Designing an antibody Fv against cold-shock protein

The target is cold-shock protein: MANGSVDFFNDTGGYGFISTEDADEDVFFHMEDIGGADLVEGTDIEFDIEQAPKGPRATNIVRA

The starting Fv, numbered sequentially along its heavy (H:) and light (L:) chains, is: VH: EVKLEESGGGLVQPGGSMKLSCAASGFPFRKFGMDWVRQSPEKGLEWVAEILNKARGYATNYAESVKGRFTISRDDSRSVVYLQMNNLKPEDTGIYYCTGVMFMYWGQGTTLTVSS VL: DIVLTQSPASLAVSLGQRATISCRASESLLLGSIIFLNWFQQKAGQPPKFLIYAASKLGSGVPARFSGSGSGTDFSLIIHPVEEDDTAVYFCQQTVSDRSTFGGGTKLEIK

Folding the sequences together gives this model.
């Protein structure tokens, strides 16, 4: 699992980006793929990185 | 508020050229790839082209039907995506949509008509 | 290119009933742990509206009466209960390939 923090979160659009040293670019996630109601920018998380056609995506997201 | 606004469509004769623009705002444009999708009554929705972000080398991909004739490009400083269309054919007629954020947002479209 | 075949081409459903729309892919849409299948709603004179991603996950602001299911190559969009506002054409889309493709669409009418 990789470690990082929520860098950007668009609550209305239901997506965000994770800042991590485990990838060469910010990692996209959908809000539906996260647990908990209190996710905010700067939240520390653990996740898996999956390569996708438009770039890396986070899966199996949990709070650290 | 996310906004995508296409422009540049119109009437053009077969063999002609046209350049479409899509102005984007309300999201981190530099972080996302962008796509063009067209629609006609005959073919429905048809993906046309993509251009990836800088981290992915601005890589491009095209539908086979437009490859060699169309060129997608972007200007990150202005948050604009372009579609240069050459050697246009009647079958290229349709509404052209700009779409982004993993196809979550779409513009209203701009109409291209290729007819004698 | 991956072919998406939708059925039926059109259907009419009574208010409050269930509508089921099928999308079949010519090859698997699974890559890693992600299913790259989207659903869109398009009303007359409007662009497509994003409904569902990853076969079953709702887009932001999409009503819970929309749901999606399926895996591999066989997918369904389910609308239950159907409301007047659901009159539209529905499209599936795959994004597993560098060359994305759409299904031919399914027209839903309320009878």
């Amino acid at each position: 699992m990789a470690n990082g923090s929520v860098d950007f979160f668009n609550d209305t659009g239901g997506y965000g980006f994770i800042s991590t040293e485990d990838a060469d670019e910010d990692v996209f996630f959908h809000m539906e793929d996260i647990g908990g109601a209190d996710l905010v920018e700067g939240t520390d998380i653990e996740f898996d990185i999956e390569q996708a056609p438009k770039g890396p995506r986070a899966t199996n997201i949990v709070r650290a | 508020e996310v906004k995508l606004e296409e422009s540049g469509g119109g009437l053009v004769q077969p063999g002609g050229s046209m350049k479409l623009s899509c102005a984007a705002s309300g999201f981190p444009f530099r972080k996302f790839g962008m796509d063009w999708v067209r629609q006609s009554p005959e073919k429905g929705l048809e993906w046309v082209a993509e251009i990836l972000n800088k981290a992915r080398g601005y890589a491009t991909n095209y539908a086979e039907s437009v490859k060699g004739r169309f060129t997608i490009s972007r200007d990150d400083s202005r948050s604009v995506v372009y579609l240069q269309m050459n050697n246009l054919k009647p079958e290229d007629t349709g509404i052209y949509y700009c779409t982004g954020v993993m196809f979550m947002y779409w513009g209203q479209g701009t109409t291209l008509t290729v007819s004698s | 290119d991956i072919v998406l075949t939708q059925s039926p081409a059109s259907l009419a459903v009574s208010l409050g009933q269930r509508a089921t729309i099928s999308c079949r892919a010519s090859e698997s849409l699974l890559l890693g742990s992600i299913i790259f299948l989207n659903w869109f709603q398009q009303k007359a004179g409007q662009p497509p509206k994003f409904l569902i991603y990853a076969a079953s996950k709702l887009g932001s602001g999409v009503p819970a009466r929309f749901s999606g299911s399926g895996s591999g190559t066989d997918f369904s969009l389910i609308i239950h209960p159907v409301e007047e506002d659901d009159t539209a054409v529905y499209f599936c889309q795959q994004t597993v390939s560098d060359r994305s493709t759409f299904g031919g669409g399914t027209k839903l009418e309320i009878k």

All structures and binding outcomes here come from computer prediction, not from measurement.

The first design makes the mutation H:N53Y in CDR-H2, where H:Asn53 only grazes the target's Glu25 (target residues carry no prefix). Is it predicted to bind worse than the starting Fv?

No, it is predicted to bind better, and it becomes the working design. H:Tyr53 lies against Glu25 and hydrogen-bonds to it, while L:Ser60 loses its packing against Gly13. The longer side chain probably spans a gap that asparagine leaves open.

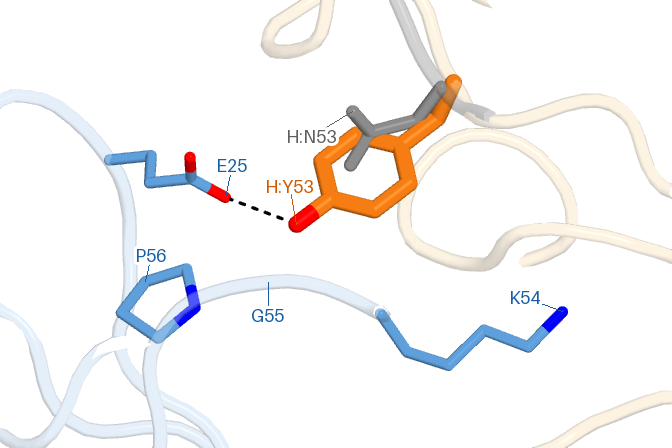
H:N53Y near Glu25 and Lys54, with the old side chain gray, the new one orange and target residues blue. These views use one predicted model apiece and draw its polar contacts as dashes; a bond that most other predictions lack is treated as absent in the text.

H:Y53R replaces that tyrosine on Glu25, L:F36H changes a CDR-L1 ring resting on Ala52 and Pro53, and L:L58R alters a CDR-L2 residue at the fringe of Glu32. True or false: this design should outperform the working design?

False, it is predicted to fall far short. H:Arg53 forms a salt bridge with Glu25 and a hydrogen bond to the Asp26 backbone, but H:Ala55 slips off Glu25, and L:His36 and L:Arg58 hardly meet the target. Lost packing may outweigh the polar gains, though no single mutation can be blamed.

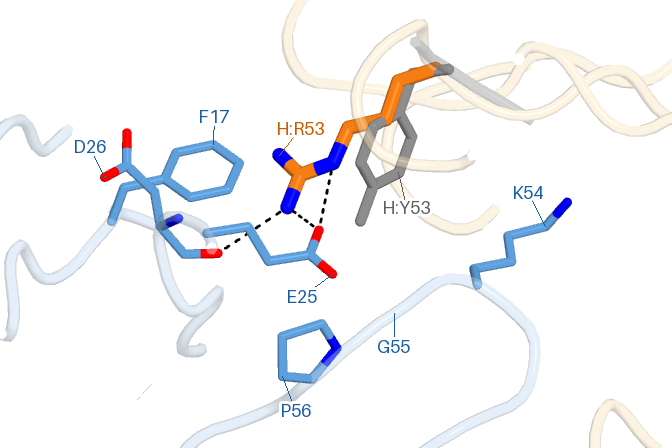
H:Y53R with Glu25, Asp26 and nearby target residues.

In CDR-L1, L:Ile34 nestles against the target's Glu50, Arg57 and Thr59. Should L:I34V be considered a gain-of-binding mutation?

No, it loses predicted binding. L:Val34 only brushes those residues, although L:Phe36 picks up contact with Arg57. Valine is a carbon smaller and seems too short to fill this spot.

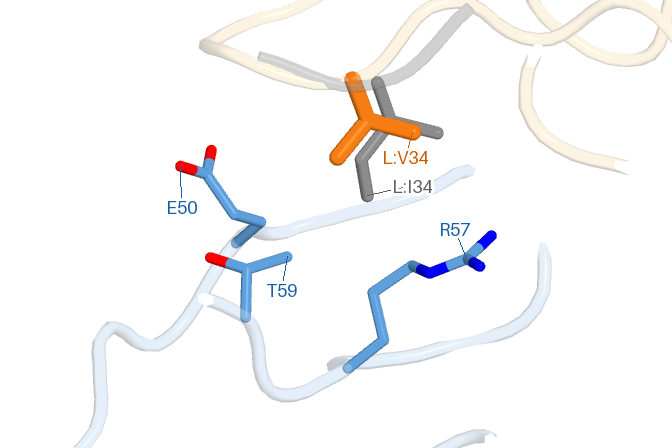
L:I34V beside the target's Glu50, Arg57 and Thr59.

L:Ser100 in CDR-L3 has no lasting contact with the target. Does L:S100E leave the target bound more firmly?

No, about as firmly in the prediction, so the working design is unchanged. L:Glu100 does form a salt bridge with Lys54. That lysine already pairs with H:Asp35 and H:Glu50, so another acid may only repay the cost of shedding its water.

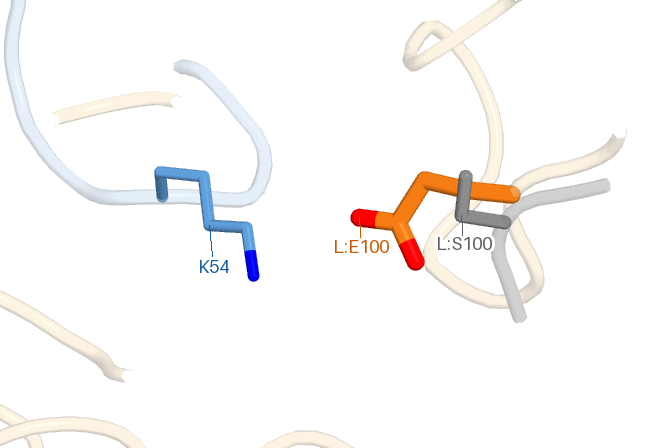
L:S100E and the target's Lys54.

H:F103Q puts a polar amide in place of a CDR-H3 ring that leans on Lys54. Is this design worse at binding than the working design?

No, the two are predicted to be comparable, and the mutation is set aside. H:Gln103 makes no steady contact, while L:Tyr53 gains a hydrogen bond to Asp33. Either the ring contributes little or the new bond offsets its loss.

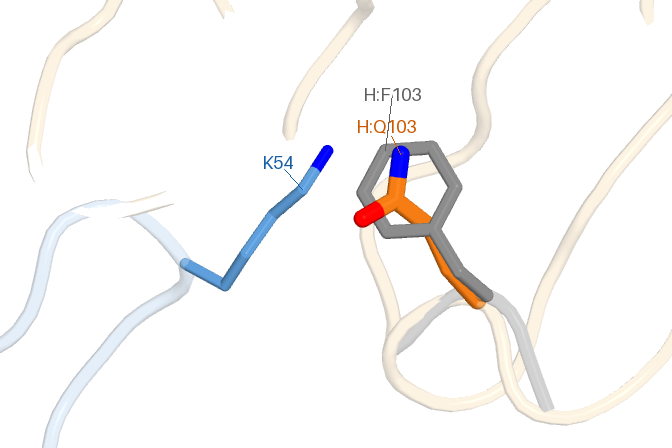
H:F103Q and the target's Lys54.

H:R56L removes the CDR-H2 charge that forms a salt bridge with Glu25. True or false: it would outperform the working design?

False, the prediction is roughly a tie, and arginine stays. H:Leu56 merely skims Glu25, Lys54 and Gly55, and L:Ile34 loses its contact with the target's Glu50. The salt bridge appears dispensable, perhaps because H:Tyr53 already holds Glu25.

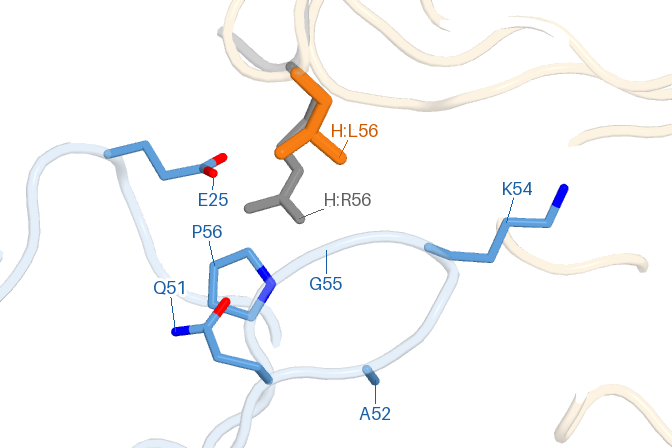
H:R56L near Glu25, Gln51, Lys54 and Gly55.

H:F27Y and H:F32Y add hydroxyls in CDR-H1, where H:Phe27 grazes Tyr15 and H:Phe32 sits among Tyr15, Phe17 and Phe28. With them, L:Y53D replaces a framework ring lying against His30 and Glu32. Does the combination count as a gain in binding?

No, it brings a large predicted loss. H:Tyr32 keeps only Phe17, and H:Lys31 comes away from that ring. New contacts do not compensate: H:Tyr27 meets Phe8, L:Asp53 pairs with Arg57, H:Met104 reaches Tyr15 and Phe28, and H:Tyr105 hydrogen-bonds to Tyr15. A hydroxyl may fit poorly in the aromatic patch, but the mutations cannot be judged separately.

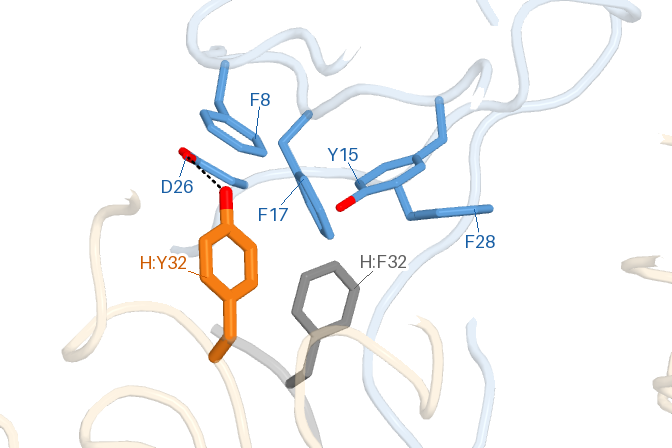
H:F32Y among Phe8, Tyr15, Phe17 and Phe28.

H:Asp35 in CDR-H1 forms a salt bridge with Lys54. Would H:D35Y hold the target more firmly than the working design does?

No, far less firmly, according to the prediction. H:Tyr35 scarcely contacts Lys54, which also loses its packing with H:Met102 and H:Phe103, despite new contacts with H:Glu50, H:Tyr53 and the L:Asp98 backbone. A bulky neutral ring probably disturbs both the charge and the shape of the pocket around the lysine.

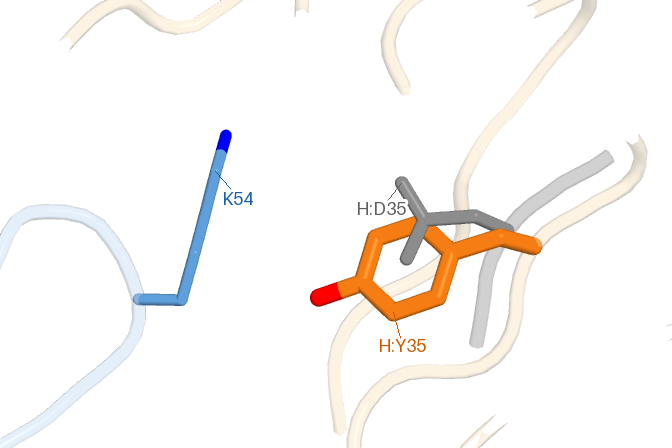
H:D35Y and the target's Lys54.

H:F103Q and L:S100E return together, joined by H:Y105S in CDR-H3. In the working design, H:Phe103 leans on Lys54, L:Ser100 has no steady partner, and H:Tyr105 brushes Gly13 and Tyr15. Is this combination worse at binding?

No, it is predicted to be better, and all three mutations enter the working design. H:Gln103 rests against Lys54, L:Glu100 forms a salt bridge with it, and H:Ser105 has no lasting contact. The neighboring H:Met104 now settles onto Tyr15, Phe28 and His30. The smaller serine may let the loop shift, but it is not tested alone, and the two individually neutral mutations may help in this setting.

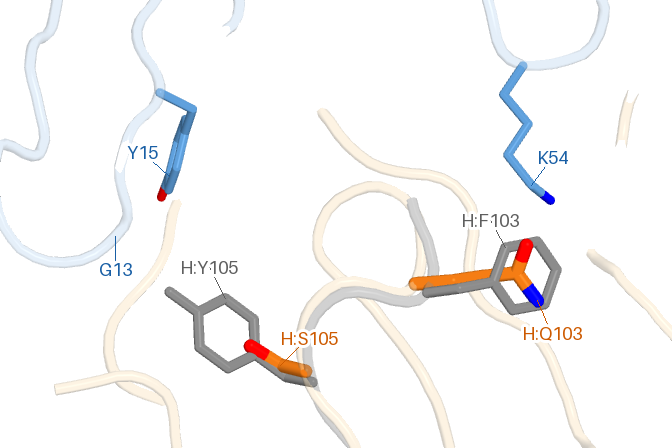
H:F103Q and H:Y105S with Gly13, Tyr15 and Lys54.

H:Y53I and H:A55L change CDR-H2 residues that contact Glu25, while H:M102Y changes a CDR-H3 methionine touching Phe28, Lys54 and Arg57. True or false: this design would outperform the new working design?

False, it is predicted to underperform. H:Ile53 loses the hydrogen bond and most contact with Glu25, though H:Leu55 stays against it. H:Tyr102 retains Phe28 and Lys54, but H:Gln103 leaves Lys54, and H:Met104 leaves Tyr15 and Phe28. Both the looser hold on Glu25 and crowding in CDR-H3 are plausible causes.

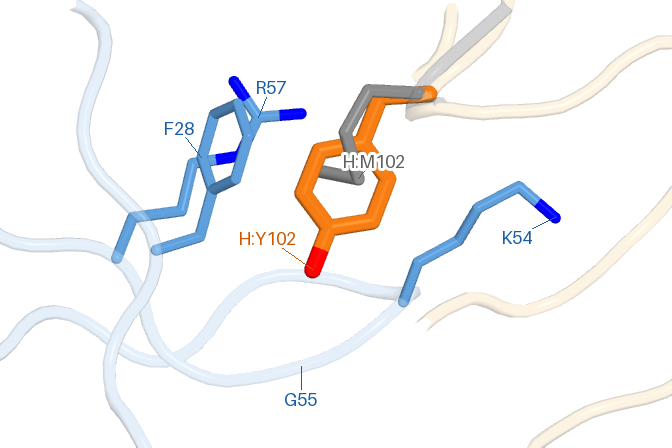
H:M102Y near Phe28, Lys54 and Arg57.

H:M104L branches the side chain lying across Tyr15, Phe28 and His30, and L:S33R replaces a CDR-L1 serine that hydrogen-bonds to the target's Glu50. Is this a gain-of-binding design?

No, computed binding falls. H:Leu104 keeps only His30. L:Arg33 retains the backbone hydrogen bond to Glu50, trades the side-chain bond for packing, and forms a salt bridge with Asp48, while L:Ser60 loses its bond to Thr12. Leucine may lack methionine's flexible reach, although the arginine could share the blame.

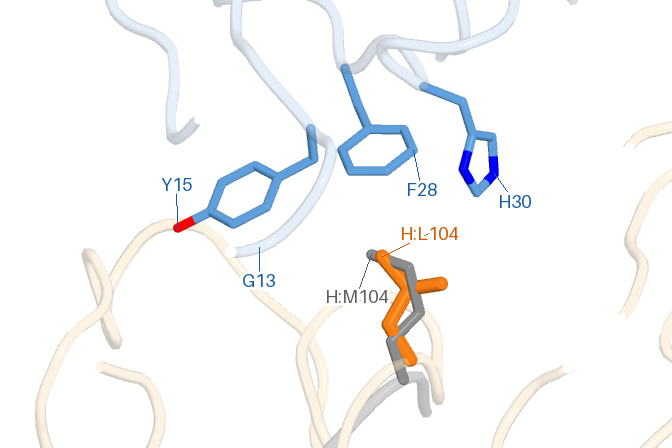
H:M104L near Tyr15, Phe28 and His30.

H:Y53F removes just the hydroxyl from the tyrosine that lies against Glu25 and hydrogen-bonds to it. Is the target then bound more firmly?

No, less firmly in the prediction. H:Phe53 makes only glancing contact with Glu25 and Lys54. This suggests that the tyrosine's advantage depends on its hydrogen bond, which may also hold the ring in place.

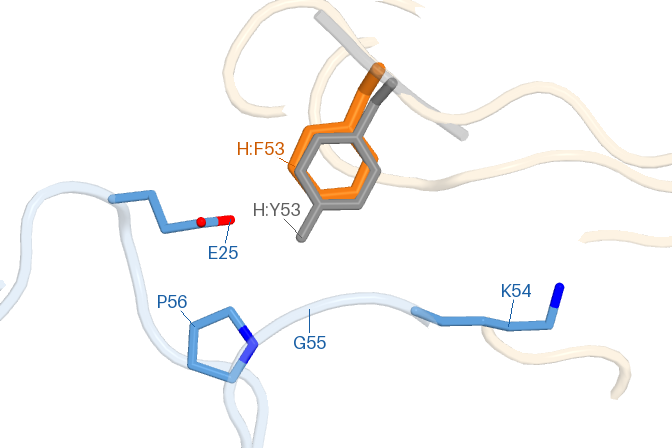
H:Y53F near Glu25 and Lys54.

H:R56K, L:K57F and L:E100F all alter charged residues. H:Arg56 pairs with Glu25, L:Lys57 in CDR-L2 pairs with Asp33 while lying along Glu32, and L:Glu100 pairs with Lys54. Does this design bind worse than the working design?

Yes, it is predicted to be far worse. H:Lys56 preserves its salt bridge, but L:Phe57 keeps only the Glu32 contact and L:Phe100 finds no steady partner. H:Gln103 also loses Lys54, H:Met104 loses Phe28, and L:Tyr53 loses its hydrogen bond to Asp33. Putting nonpolar rings in place of charges on such a polar surface is a likely cause.

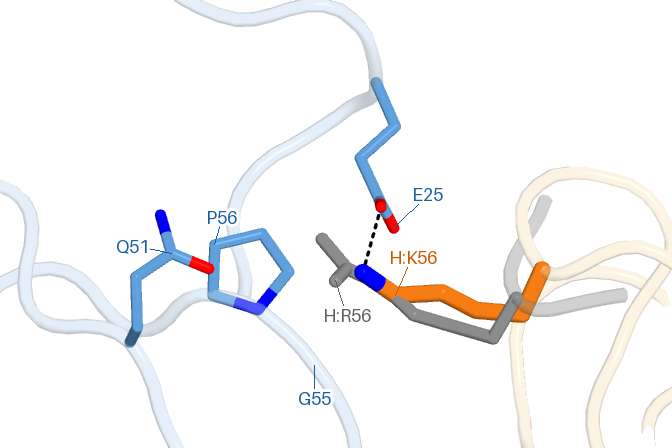
H:R56K near Glu25 and Gln51.

L:Y53H shrinks a ring that contacts His30, Glu32 and Asp33 and hydrogen-bonds to the last, while L:K57G removes the lysine side chain engaging Glu32 and Asp33. True or false: the pair would beat the working design?

False, they come out about level in predicted binding, and the working design stands. L:His53 touches only His30, and L:Gly57 hardly reaches Glu32. The bonds to Asp33 seem to add little, possibly because water can replace them.

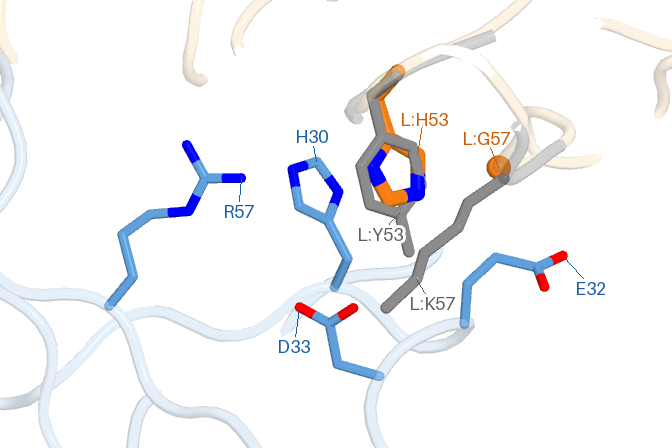
L:Y53H and L:K57G with His30, Glu32 and Asp33.

L:K57L replaces the same lysine beside Glu32 and Asp33, and L:E100R reverses the charge that pairs with Lys54. Should this design be counted as a gain in binding?

No, predicted binding is far worse. The modelled complex is too uncertain for its contacts to be read. Since the previous design tolerates losing L:Lys57, repulsion between L:Arg100 and Lys54 is the likelier explanation, though it remains unproven.

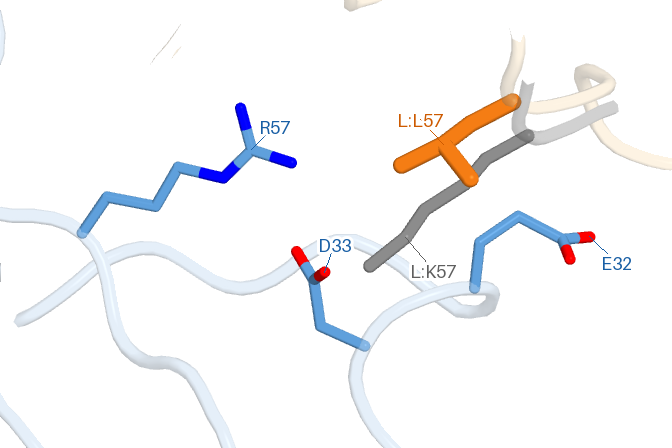
L:K57L with the target's Glu32, Asp33 and Arg57.

L:T95V and L:V96E change adjacent CDR-L3 residues that each lightly brush Pro53. Do they leave the target more firmly bound?

No, the computed binding is weaker. L:Val95 and L:Glu96 remain just as marginal to Pro53, so the contacts do not explain the loss.

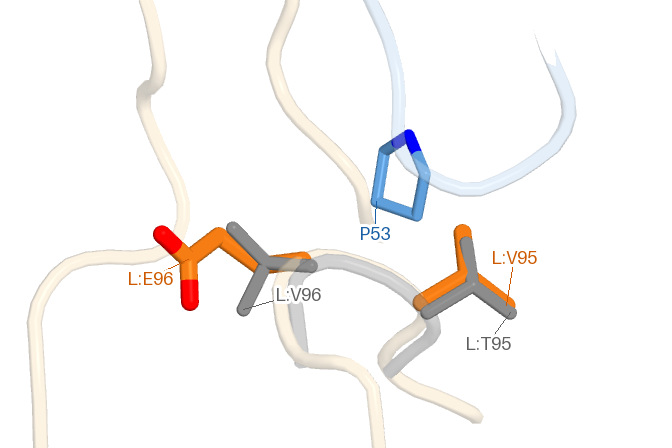
L:T95V and L:V96E beside the target's Pro53.

H:F32L puts leucine in place of the ring among Tyr15, Phe17 and Phe28, and L:S60P replaces a CDR-L2 serine that hydrogen-bonds to the Thr12 backbone. Is this design worse at binding than the working design?

No, it is predicted to bind better, and both mutations are kept. H:Leu32 holds Phe17 and Phe28, and H:Pro28 gains Tyr15 and Phe17, although H:Met104 gives up Tyr15 and Phe28. L:Pro60 exchanges the hydrogen bond for packing against Gly13 and Gly14. Leucine may let CDR-H1 sit closer, and proline may suit the bare glycine backbone, but neither can be credited alone.

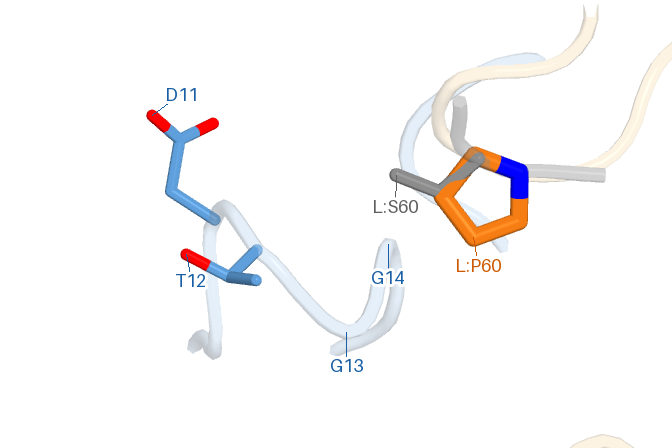
L:S60P near Thr12, Gly13 and Gly14.

This last design is the best overall and is predicted to bind far better than the starting Fv, with a confidently modelled interface. It carries H:F32L, H:N53Y, H:F103Q, H:Y105S, L:S60P and L:S100E.

Its sequence is: VH: EVKLEESGGGLVQPGGSMKLSCAASGFPFRKLGMDWVRQSPEKGLEWVAEILYKARGYATNYAESVKGRFTISRDDSRSVVYLQMNNLKPEDTGIYYCTGVMQMSWGQGTTLTVSS VL: DIVLTQSPASLAVSLGQRATISCRASESLLLGSIIFLNWFQQKAGQPPKFLIYAASKLGPGVPARFSGSGSGTDFSLIIHPVEEDDTAVYFCQQTVSDRETFGGGTKLEIK

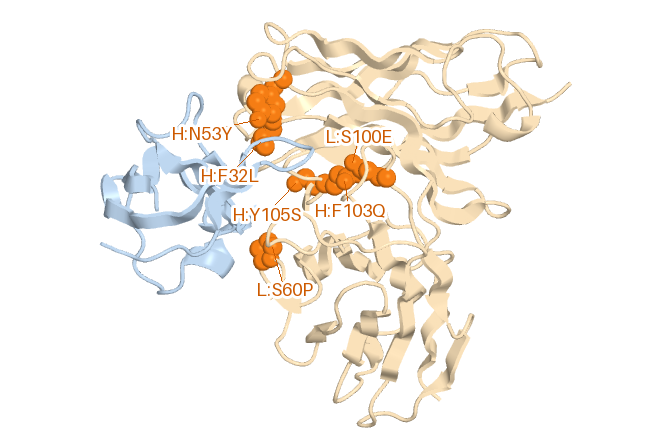
The final complex, with the target pale blue, the binder pale orange and side chains that differ from the start as orange spheres.

What, then, does this target want from a binder? The predictions favor an acidic pocket for Lys54, built from H:Asp35, H:Glu50 and L:Glu100 and lined by H:Met102 and H:Gln103. They favor nonpolar cover for Phe8, Tyr15, Phe17 and Phe28, supplied by H:Pro28, H:Leu32, H:Val101 and H:Met102, with H:Met104 on nearby His30. Glu25 is best served by the hydrogen-bonding ring of H:Tyr53, and the surface around the target's Glu50, Arg57 and Thr59 by the full bulk of L:Ile34. L:Phe36 covers Ala52 and Pro53, and L:Pro60 fits against Gly13 and Gly14.

The predictions disfavor a bulky neutral replacement for H:Asp35, shortening L:Ile34, or removing the H:Tyr53 hydroxyl. Less certainly, because the evidence comes from combined mutations, they argue against tyrosine in place of H:Leu32 and an aromatic or positive residue in place of L:Glu100. H:Arg56, L:Tyr53 and L:Lys57 tolerate some substitutions, so a visible salt bridge or hydrogen bond does not by itself mean stronger predicted binding.